The target was the tRNA threonylcarbamoyladenosine biosynthesis protein TsaE from a Planctomycetota bacterium.

Target sequence: MAADDTGARVLASDSPEATLALAEALGRVLPADSVVALTGELGAGKTCFVRGLARGLGIAEVVASPTYTLMQSYAGGRLPLYHFDAWMEGREKALFADGGDEWLRAGGVAAVEWADRVAEWLPEPRLAVVLEHLGPDSRAVRLSVVGGAVQAVGGASGAVLAGLIGSLPLPPGVSEGASPGNPGRP

Starting minibinder sequence: MSKAEIELRRKYIAKMNRVQSYEELDEYLEQLKKDVKEIFGDLSKEEVDQIYEKGRRFFSIIAEARIDSL

A model of the two together, with the target as the first chain:
Amino acid sequence: MAADDTGARVLASDSPEATLALAEALGRVLPADSVVALTGELGAGKTCFVRGLARGLGIAEVVASPTYTLMQSYAGGRLPLYHFDAWMEGREKALFADGGDEWLRAGGVAAVEWADRVAEWLPEPRLAVVLEHLGPDSRAVRLSVVGGAVQAVGGASGAVLAGLIGSLPLPPGVSEGASPGNPGRP
Amino acid sequence: MSKAEIELRRKYIAKMNRVQSYEELDEYLEQLKKDVKEIFGDLSKEEVDQIYEKGRRFFSIIAEARIDSL
Repeated sequence: MAADDTGARVLASDSPEATLALAEALGRVLPADSVVALTGELGAGKTCFVRGLARGLGIAEVVASPTYTLMQSYAGGRLPLYHFDAWMEGREKALFADGGDEWLRAGGVAAVEWADRVAEWLPEPRLAVVLEHLGPDSRAVRLSVVGGAVQAVGGASGAVLAGLIGSLPLPPGVSEGASPGNPGRP
Repeated sequence: MSKAEIELRRKYIAKMNRVQSYEELDEYLEQLKKDVKEIFGDLSKEEVDQIYEKGRRFFSIIAEARIDSL
């Protein structure tokens, strides 16, 4: 099995507002030291999801992708948000490869865009969010736990993350069950 | 991790997100070295040095990415 996909839940979002609201619901409940690994094509909604997480944390600052600065931190909410973009090679891998994840344990939520590029160095357990296009404004959102059997220090255990995924209330515009690219259907 | 450790990490992440030059980075790294020695003063010199070196590498990567983007 390529990844421990414990607690998987596949959702459909009908708008950017719905995607943001889903992430907001998650941000309200994520425990300290949670790592949220975001994967999806350019424009799939990764930064929109992070903005939702920030709103759920109660952070008022405007969140923008830190593509060229690697990382940006935001304070002022329930927990700090550490926002990473792993798009550019070299520095991103160096950051995580030499035990850099140890410094992320500053009691916050880490959100990593383009996480597939650094997946082998990301902490486990972690929450994985895969965003795929279903239409111009609609997305499939797959939520799962990677490394759910790995013992965690603190509140972000695989069991806790899986429980959060399973109990997450769905805002208006978000529904169960999405199948990206279903040829022959209207 | 202790409250002091968490605040140390938050302090230096914030500093490196605002750093504007290699000279300023060097100043922040000297401050980090002093803070690590104070916070972890009960540990051996080797352990303190390893903690500092890990922080220096981590924060330098963040700072250099920012400086190079200016």

All structures and outcomes described here were predicted computationally, and none has been tested by experiment.

The first trial made A65R in the binder's third helix, after which predicted binding was essentially unaltered. Ala65 had rested against the target's Thr69 and Arg91. The arginine still touched Thr69, and it added a hydrogen bond to the backbone of Tyr68 and a salt bridge with Glu92. Target Arg91 swapped salt-bridge partners, from binder Asp68 to Glu64, while binder Asn17 lost a hydrogen bond to target Ser73. The gains and losses may simply have cancelled, and the starting design remained the baseline.

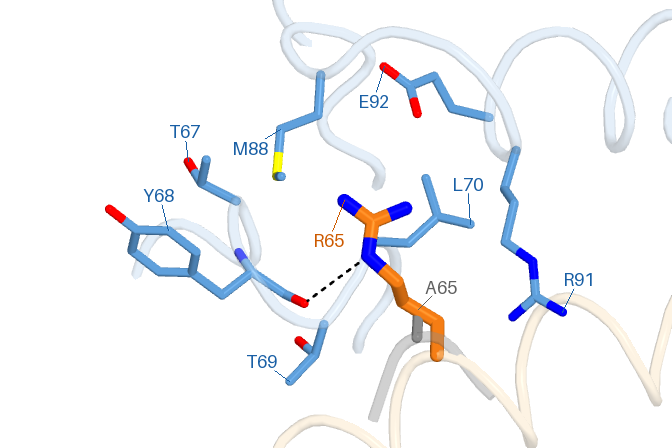
A65R beside target Tyr68, Thr69, Arg91 and Glu92, with the old side chain in gray, the new one in orange and the target's residues in blue. In every panel, a dashed line is a polar contact in that particular model; the text follows the consensus of the predictions, so the two can differ.

Once F58L was made, further back along the same helix, the modelled interaction was strengthened. Phe58 had lain against the target's Leu95, Gly100 and Trp103, whereas the smaller leucine met Leu95 and Gly99. Trp103 lost touch with binder Phe59 as well, but picked up Met1 and Ile6 from the binder's N-terminal end. Removing a rigid ring may have let the binder settle more comfortably around that tryptophan. Leu58 was carried forward into the baseline.

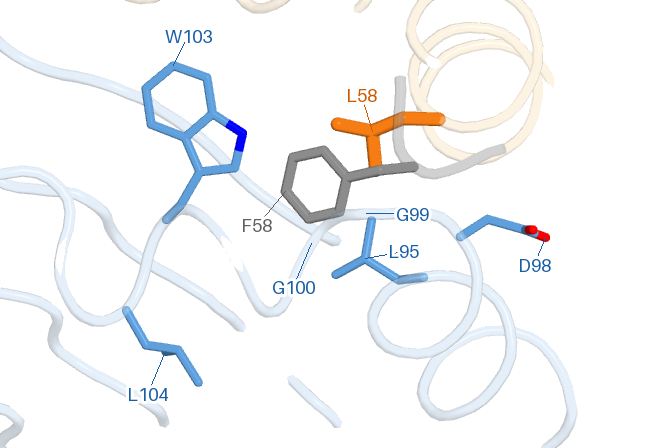
F58L with target Leu95, Gly99, Gly100 and Trp103.

For E64L, also in the third helix, predicted affinity was diminished relative to the baseline. Both the glutamate and the leucine only grazed target Arg91, although binder Asp68 now leaned against it. The contacts did little to explain the loss. Possibly a negative charge near the arginine helped even without a salt bridge, while leucine found nothing to bury itself against. Glu64 was kept.

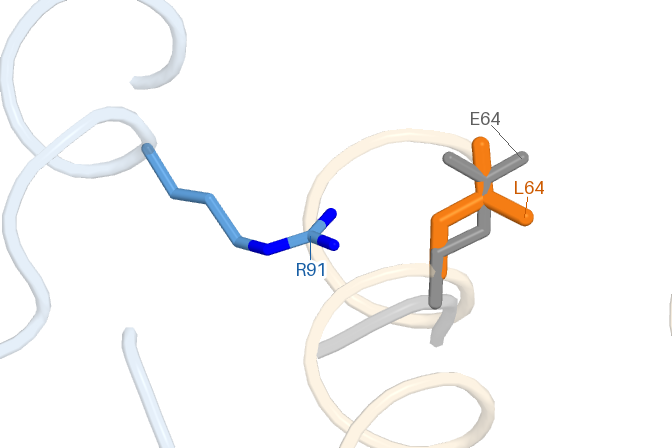
E64L near target Arg91.

With I62V engineered into the third helix, the binder was predicted to be a far looser partner. Ile62 had touched the target's Met71 and Leu95, both hydrophobic, but with valine the model could not place the binder reliably, so there were no new contacts to read. Valine is shorter by only a methyl group, which suggested that this patch needed the full reach of isoleucine. The mutation was dropped.

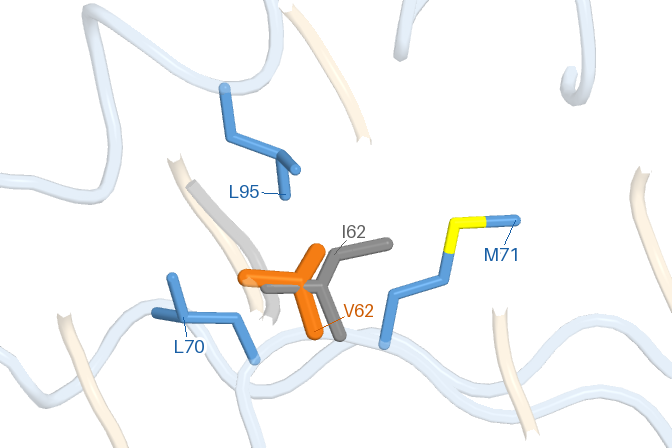
I62V with target Leu70, Met71 and Leu95.

Following L58M, predicted binding was greatly enhanced. Where leucine had reached the target's Leu95 and Gly99, methionine held Leu95, recovered the Gly100 and Trp103 contacts of the original phenylalanine, and extended to Met71. Binder Ile62 gave up its own contact with Met71, and Arg10 and Ile13 lost theirs with target Tyr82 and Gln72. Methionine is long, unbranched and flexible, so it could probably follow a hydrophobic surface that leucine covered only partly and a stiff ring fitted awkwardly. The Met58 design became the baseline.

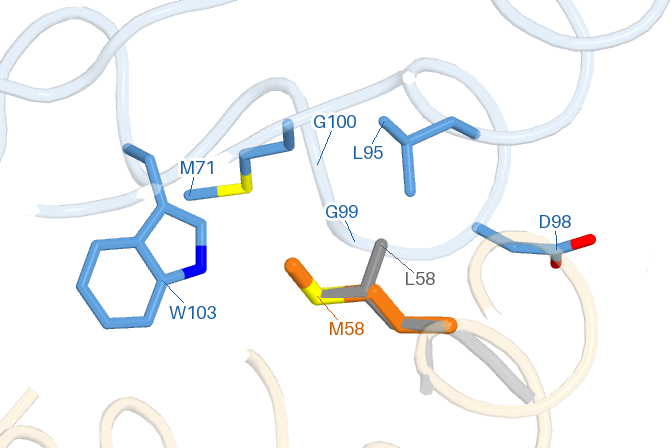
L58M among target Met71, Leu95, Gly100 and Trp103.

When I13M was introduced in the binder's first helix, the predicted interaction was severely undermined. Ile13 had sat against the target's Met71 and Trp103, the same residues that Met58 approached from the third helix. The methionine variant gave no trustworthy docked arrangement. My inference is that this spot favored a compact, branched side chain, and that the flexibility useful at position 58 was no general remedy. Ile13 stayed.

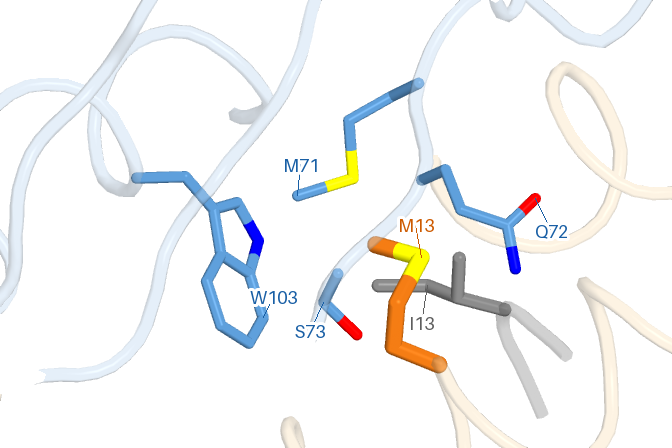
I13M with target Met71, Gln72, Ser73 and Trp103.

The next trial tested K54R in the third helix, and computed affinity stayed about level with the baseline. Lys54 had formed a salt bridge with target Glu102, while the arginine only brushed Asp98 and Glu102. Elsewhere, binder Arg10 regained its contact with target Tyr82. That particular salt bridge therefore seemed dispensable, at least while a positive charge remained near the acidic residues. The baseline kept its lysine.

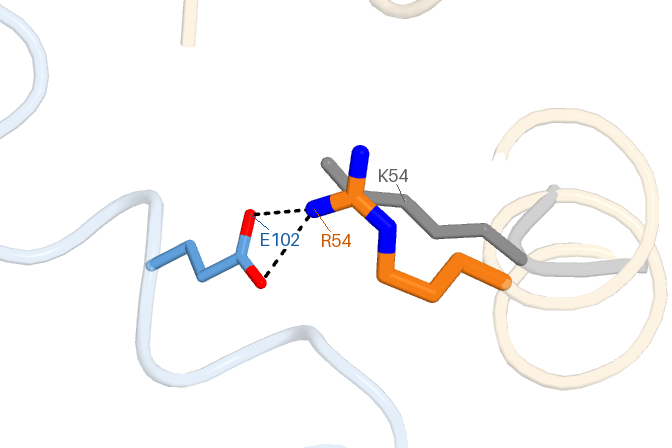
K54R near target Glu102.

Putting K54P at the same position made the binder a much looser partner in the prediction. The salt bridge to Glu102 disappeared, the proline scarcely reached the target's Gly100 and Trp103, and the whole binder shifted. Its Met1 and Ile6 came away from Trp103, and Arg10 exchanged a hydrogen bond to target Ser73 for one to the backbone of Ala106. Since arginine had lost the salt bridge at no evident cost, the likelier causes were proline's disruption of helical hydrogen bonding and the removal of the charge altogether. Proline was not adopted.

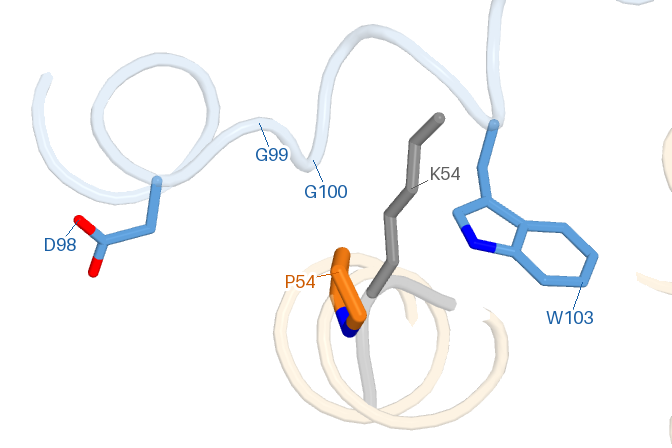
K54P with target Asp98, Gly99, Gly100 and Trp103, the old binder laid onto the new pose.

After S69A, at the end of the third helix, predicted binding was much as before. Serine and alanine both lay against target Tyr68, and the only other change was a new contact between binder Arg10 and target Ala75. The serine hydroxyl apparently contributed little, with either small side chain sufficient to meet the ring. The baseline did not change.

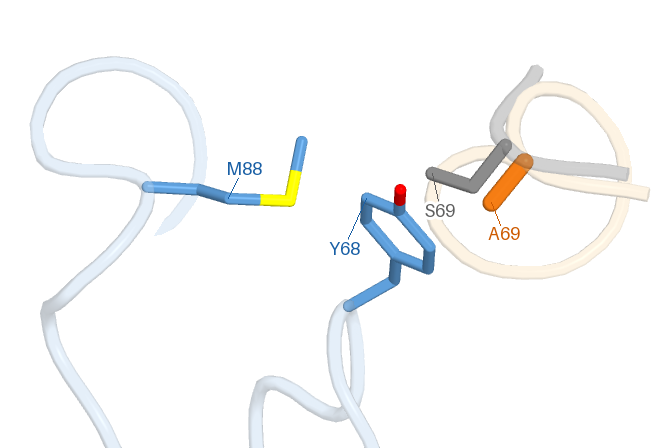
S69A with target Tyr68 and Met88.

Once A65L was made, the modelled interaction was greatly weakened. In this baseline Ala65 touched only target Leu70, and leucine extended that to Tyr68, Met88 and Arg91. However, binder Arg66 lost its contact with Tyr68 and Asp68 lost its contact with Arg91, while at the far end binder Glu5 came close to the like-charged target Glu102. The added bulk may have nudged the binder out of its preferred seat, so that a wider footprint brought a poorer fit. Alanine was retained.

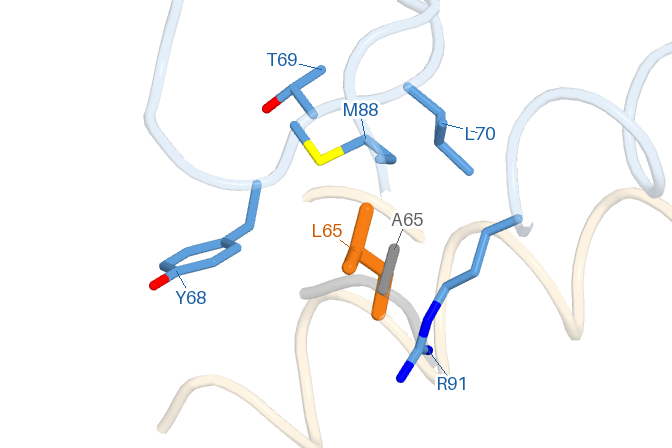
A65L among target Tyr68, Leu70, Met88 and Arg91.

A65R was then tried again, now alongside Met58, and predicted affinity fell far below the baseline. In place of the alanine's contact with target Leu70, there was no dependable model of the complex. The same mutation had been neutral in the starting design, where Ala65 faced Thr69 and Arg91. The changes at position 58 had perhaps seated the helix differently, leaving less room for a large side chain here, which would also fit the leucine result. Ala65 again stayed.

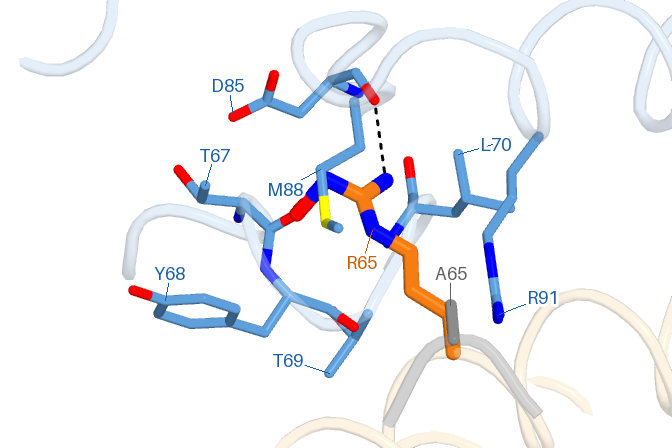
A65R in the Met58 design, with target Tyr68, Thr69, Leu70 and Arg91.

With R10M built into the first helix, the target was predicted to find the binder a tighter partner. Arg10 had hydrogen-bonded to target Ser73 and lain against it and Trp103. Methionine gave up the hydrogen bond but kept both neighbors and spread onto Ala75, Pro80 and Tyr82. Binder Ile13 regained target Gln72, although Arg66 and Asp68 lost their packing against the target's Tyr68 and Arg91. This largely nonpolar face, formed by the target's strands and adjoining loops, probably suited an uncharged, pliable chain better than a guanidinium group. Met10 joined Met58 in the baseline.

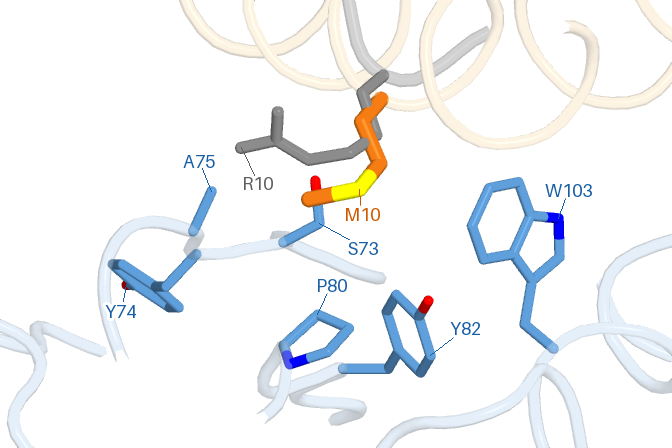
R10M with target Ser73, Ala75, Pro80, Tyr82 and Trp103.

Following I6Y, a turn earlier in that helix, predicted binding was sharply reduced. Ile6 had rested on target Trp103. Tyrosine preserved that contact and both touched and hydrogen-bonded to Tyr82, but binder Met10 lost its hold on Tyr82, and Lys54 no longer lay against target Glu102. The ring seemed to compete for a surface that Met10 already covered well, and the new hydrogen bond did not compensate. Ile6 was kept.

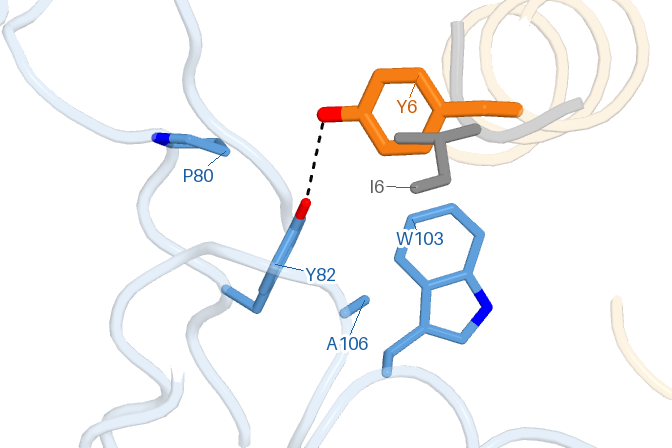
I6Y with target Pro80, Tyr82, Trp103 and Ala106.

When M10F was made, the computed interaction was badly undermined. Like methionine, phenylalanine met the target's Ser73, Ala75, Pro80 and Tyr82, but it exchanged Trp103 for Tyr74. Binder Asn17 also lost its hydrogen bond to target Gln72, while Arg66 gained one to Tyr68. Hydrophobicity alone was evidently not enough, and the rigid ring may have been unable to cover the strand while also reaching the tryptophan. Met10 remained in the baseline.

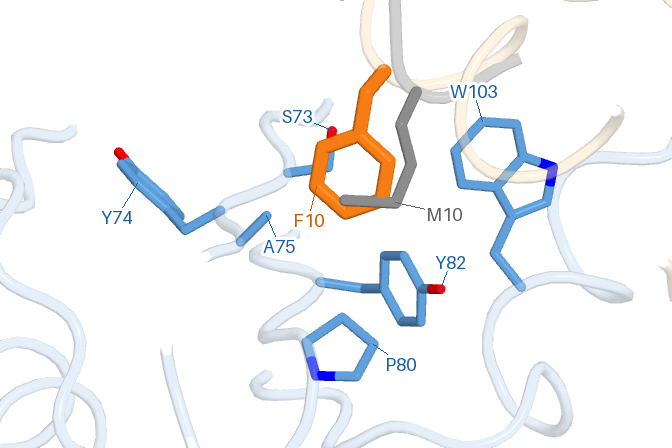
M10F with target Ser73, Tyr74, Ala75, Pro80, Tyr82 and Trp103.

For M10N, predicted affinity was far lower than that of the baseline. Asparagine hydrogen-bonded to target Ser73, as arginine had, but made none of methionine's nonpolar contacts. Binder Met1 and Ile6 also left target Trp103, and Met58 left target Met71. A short polar side chain probably left the patch uncovered and loosened the surrounding packing. Of the residues tried here, the two that fared best, methionine and arginine, were both long and flexible and both reached Trp103. The mutation was discarded.

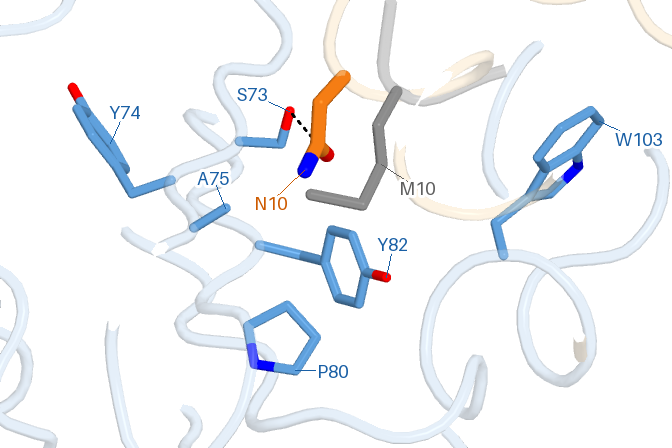
M10N with target Ser73, Ala75, Pro80, Tyr82 and Trp103.

The best design overall carried R10M and F58M, the latter reached by way of leucine. It was predicted to bind far better than the starting design, with a confidently modelled interface.

Final sequence: MSKAEIELRMKYIAKMNRVQSYEELDEYLEQLKKDVKEIFGDLSKEEVDQIYEKGRRMFSIIAEARIDSL

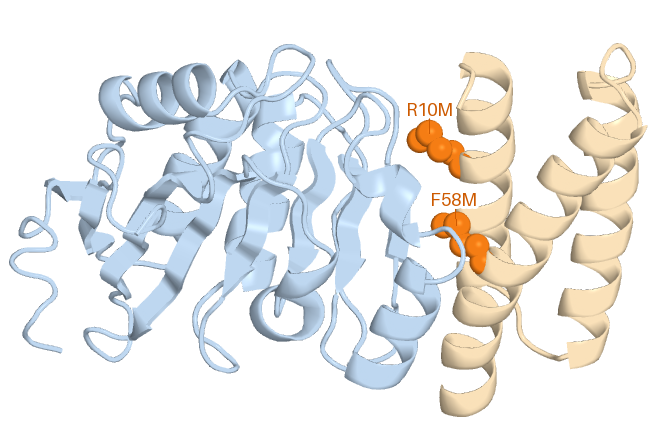
The whole final complex, with the target in pale blue, the binder in pale orange and the side chains that differ from the start as orange spheres.

Taken together, the predictions favored close, nonpolar coverage of the target's Trp103, Met71 and Leu95 and the neighboring face around Pro80 and Tyr82. Binder positions 10 and 58 did best with long, flexible methionines, both reaching Trp103. Positions 6, 13 and 62 preferred isoleucine to the one alternative tried at each, and position 65, against target Leu70, was best left small. Around this core, the final model had binder Asn17 hydrogen-bonded to the target's Met71 backbone and Gln72, with binder Lys54, Arg57 and Asp68 paired with target Glu102, Asp98 and Arg91, respectively. Of those pairings only the one at Lys54 was tested directly, and arginine served about as well there. Position 64 favored glutamate over leucine, and position 69 accepted serine or alanine.

The predictions argued against aromatic rings at positions 6, 10 and 58, a short polar residue at 10, a shorter side chain at 62, proline at 54, and added bulk at 65 once Met58 was present. Extra hydrogen bonds or a wider footprint did not by themselves improve predicted binding, and a mutation tolerated in one baseline could be costly in another.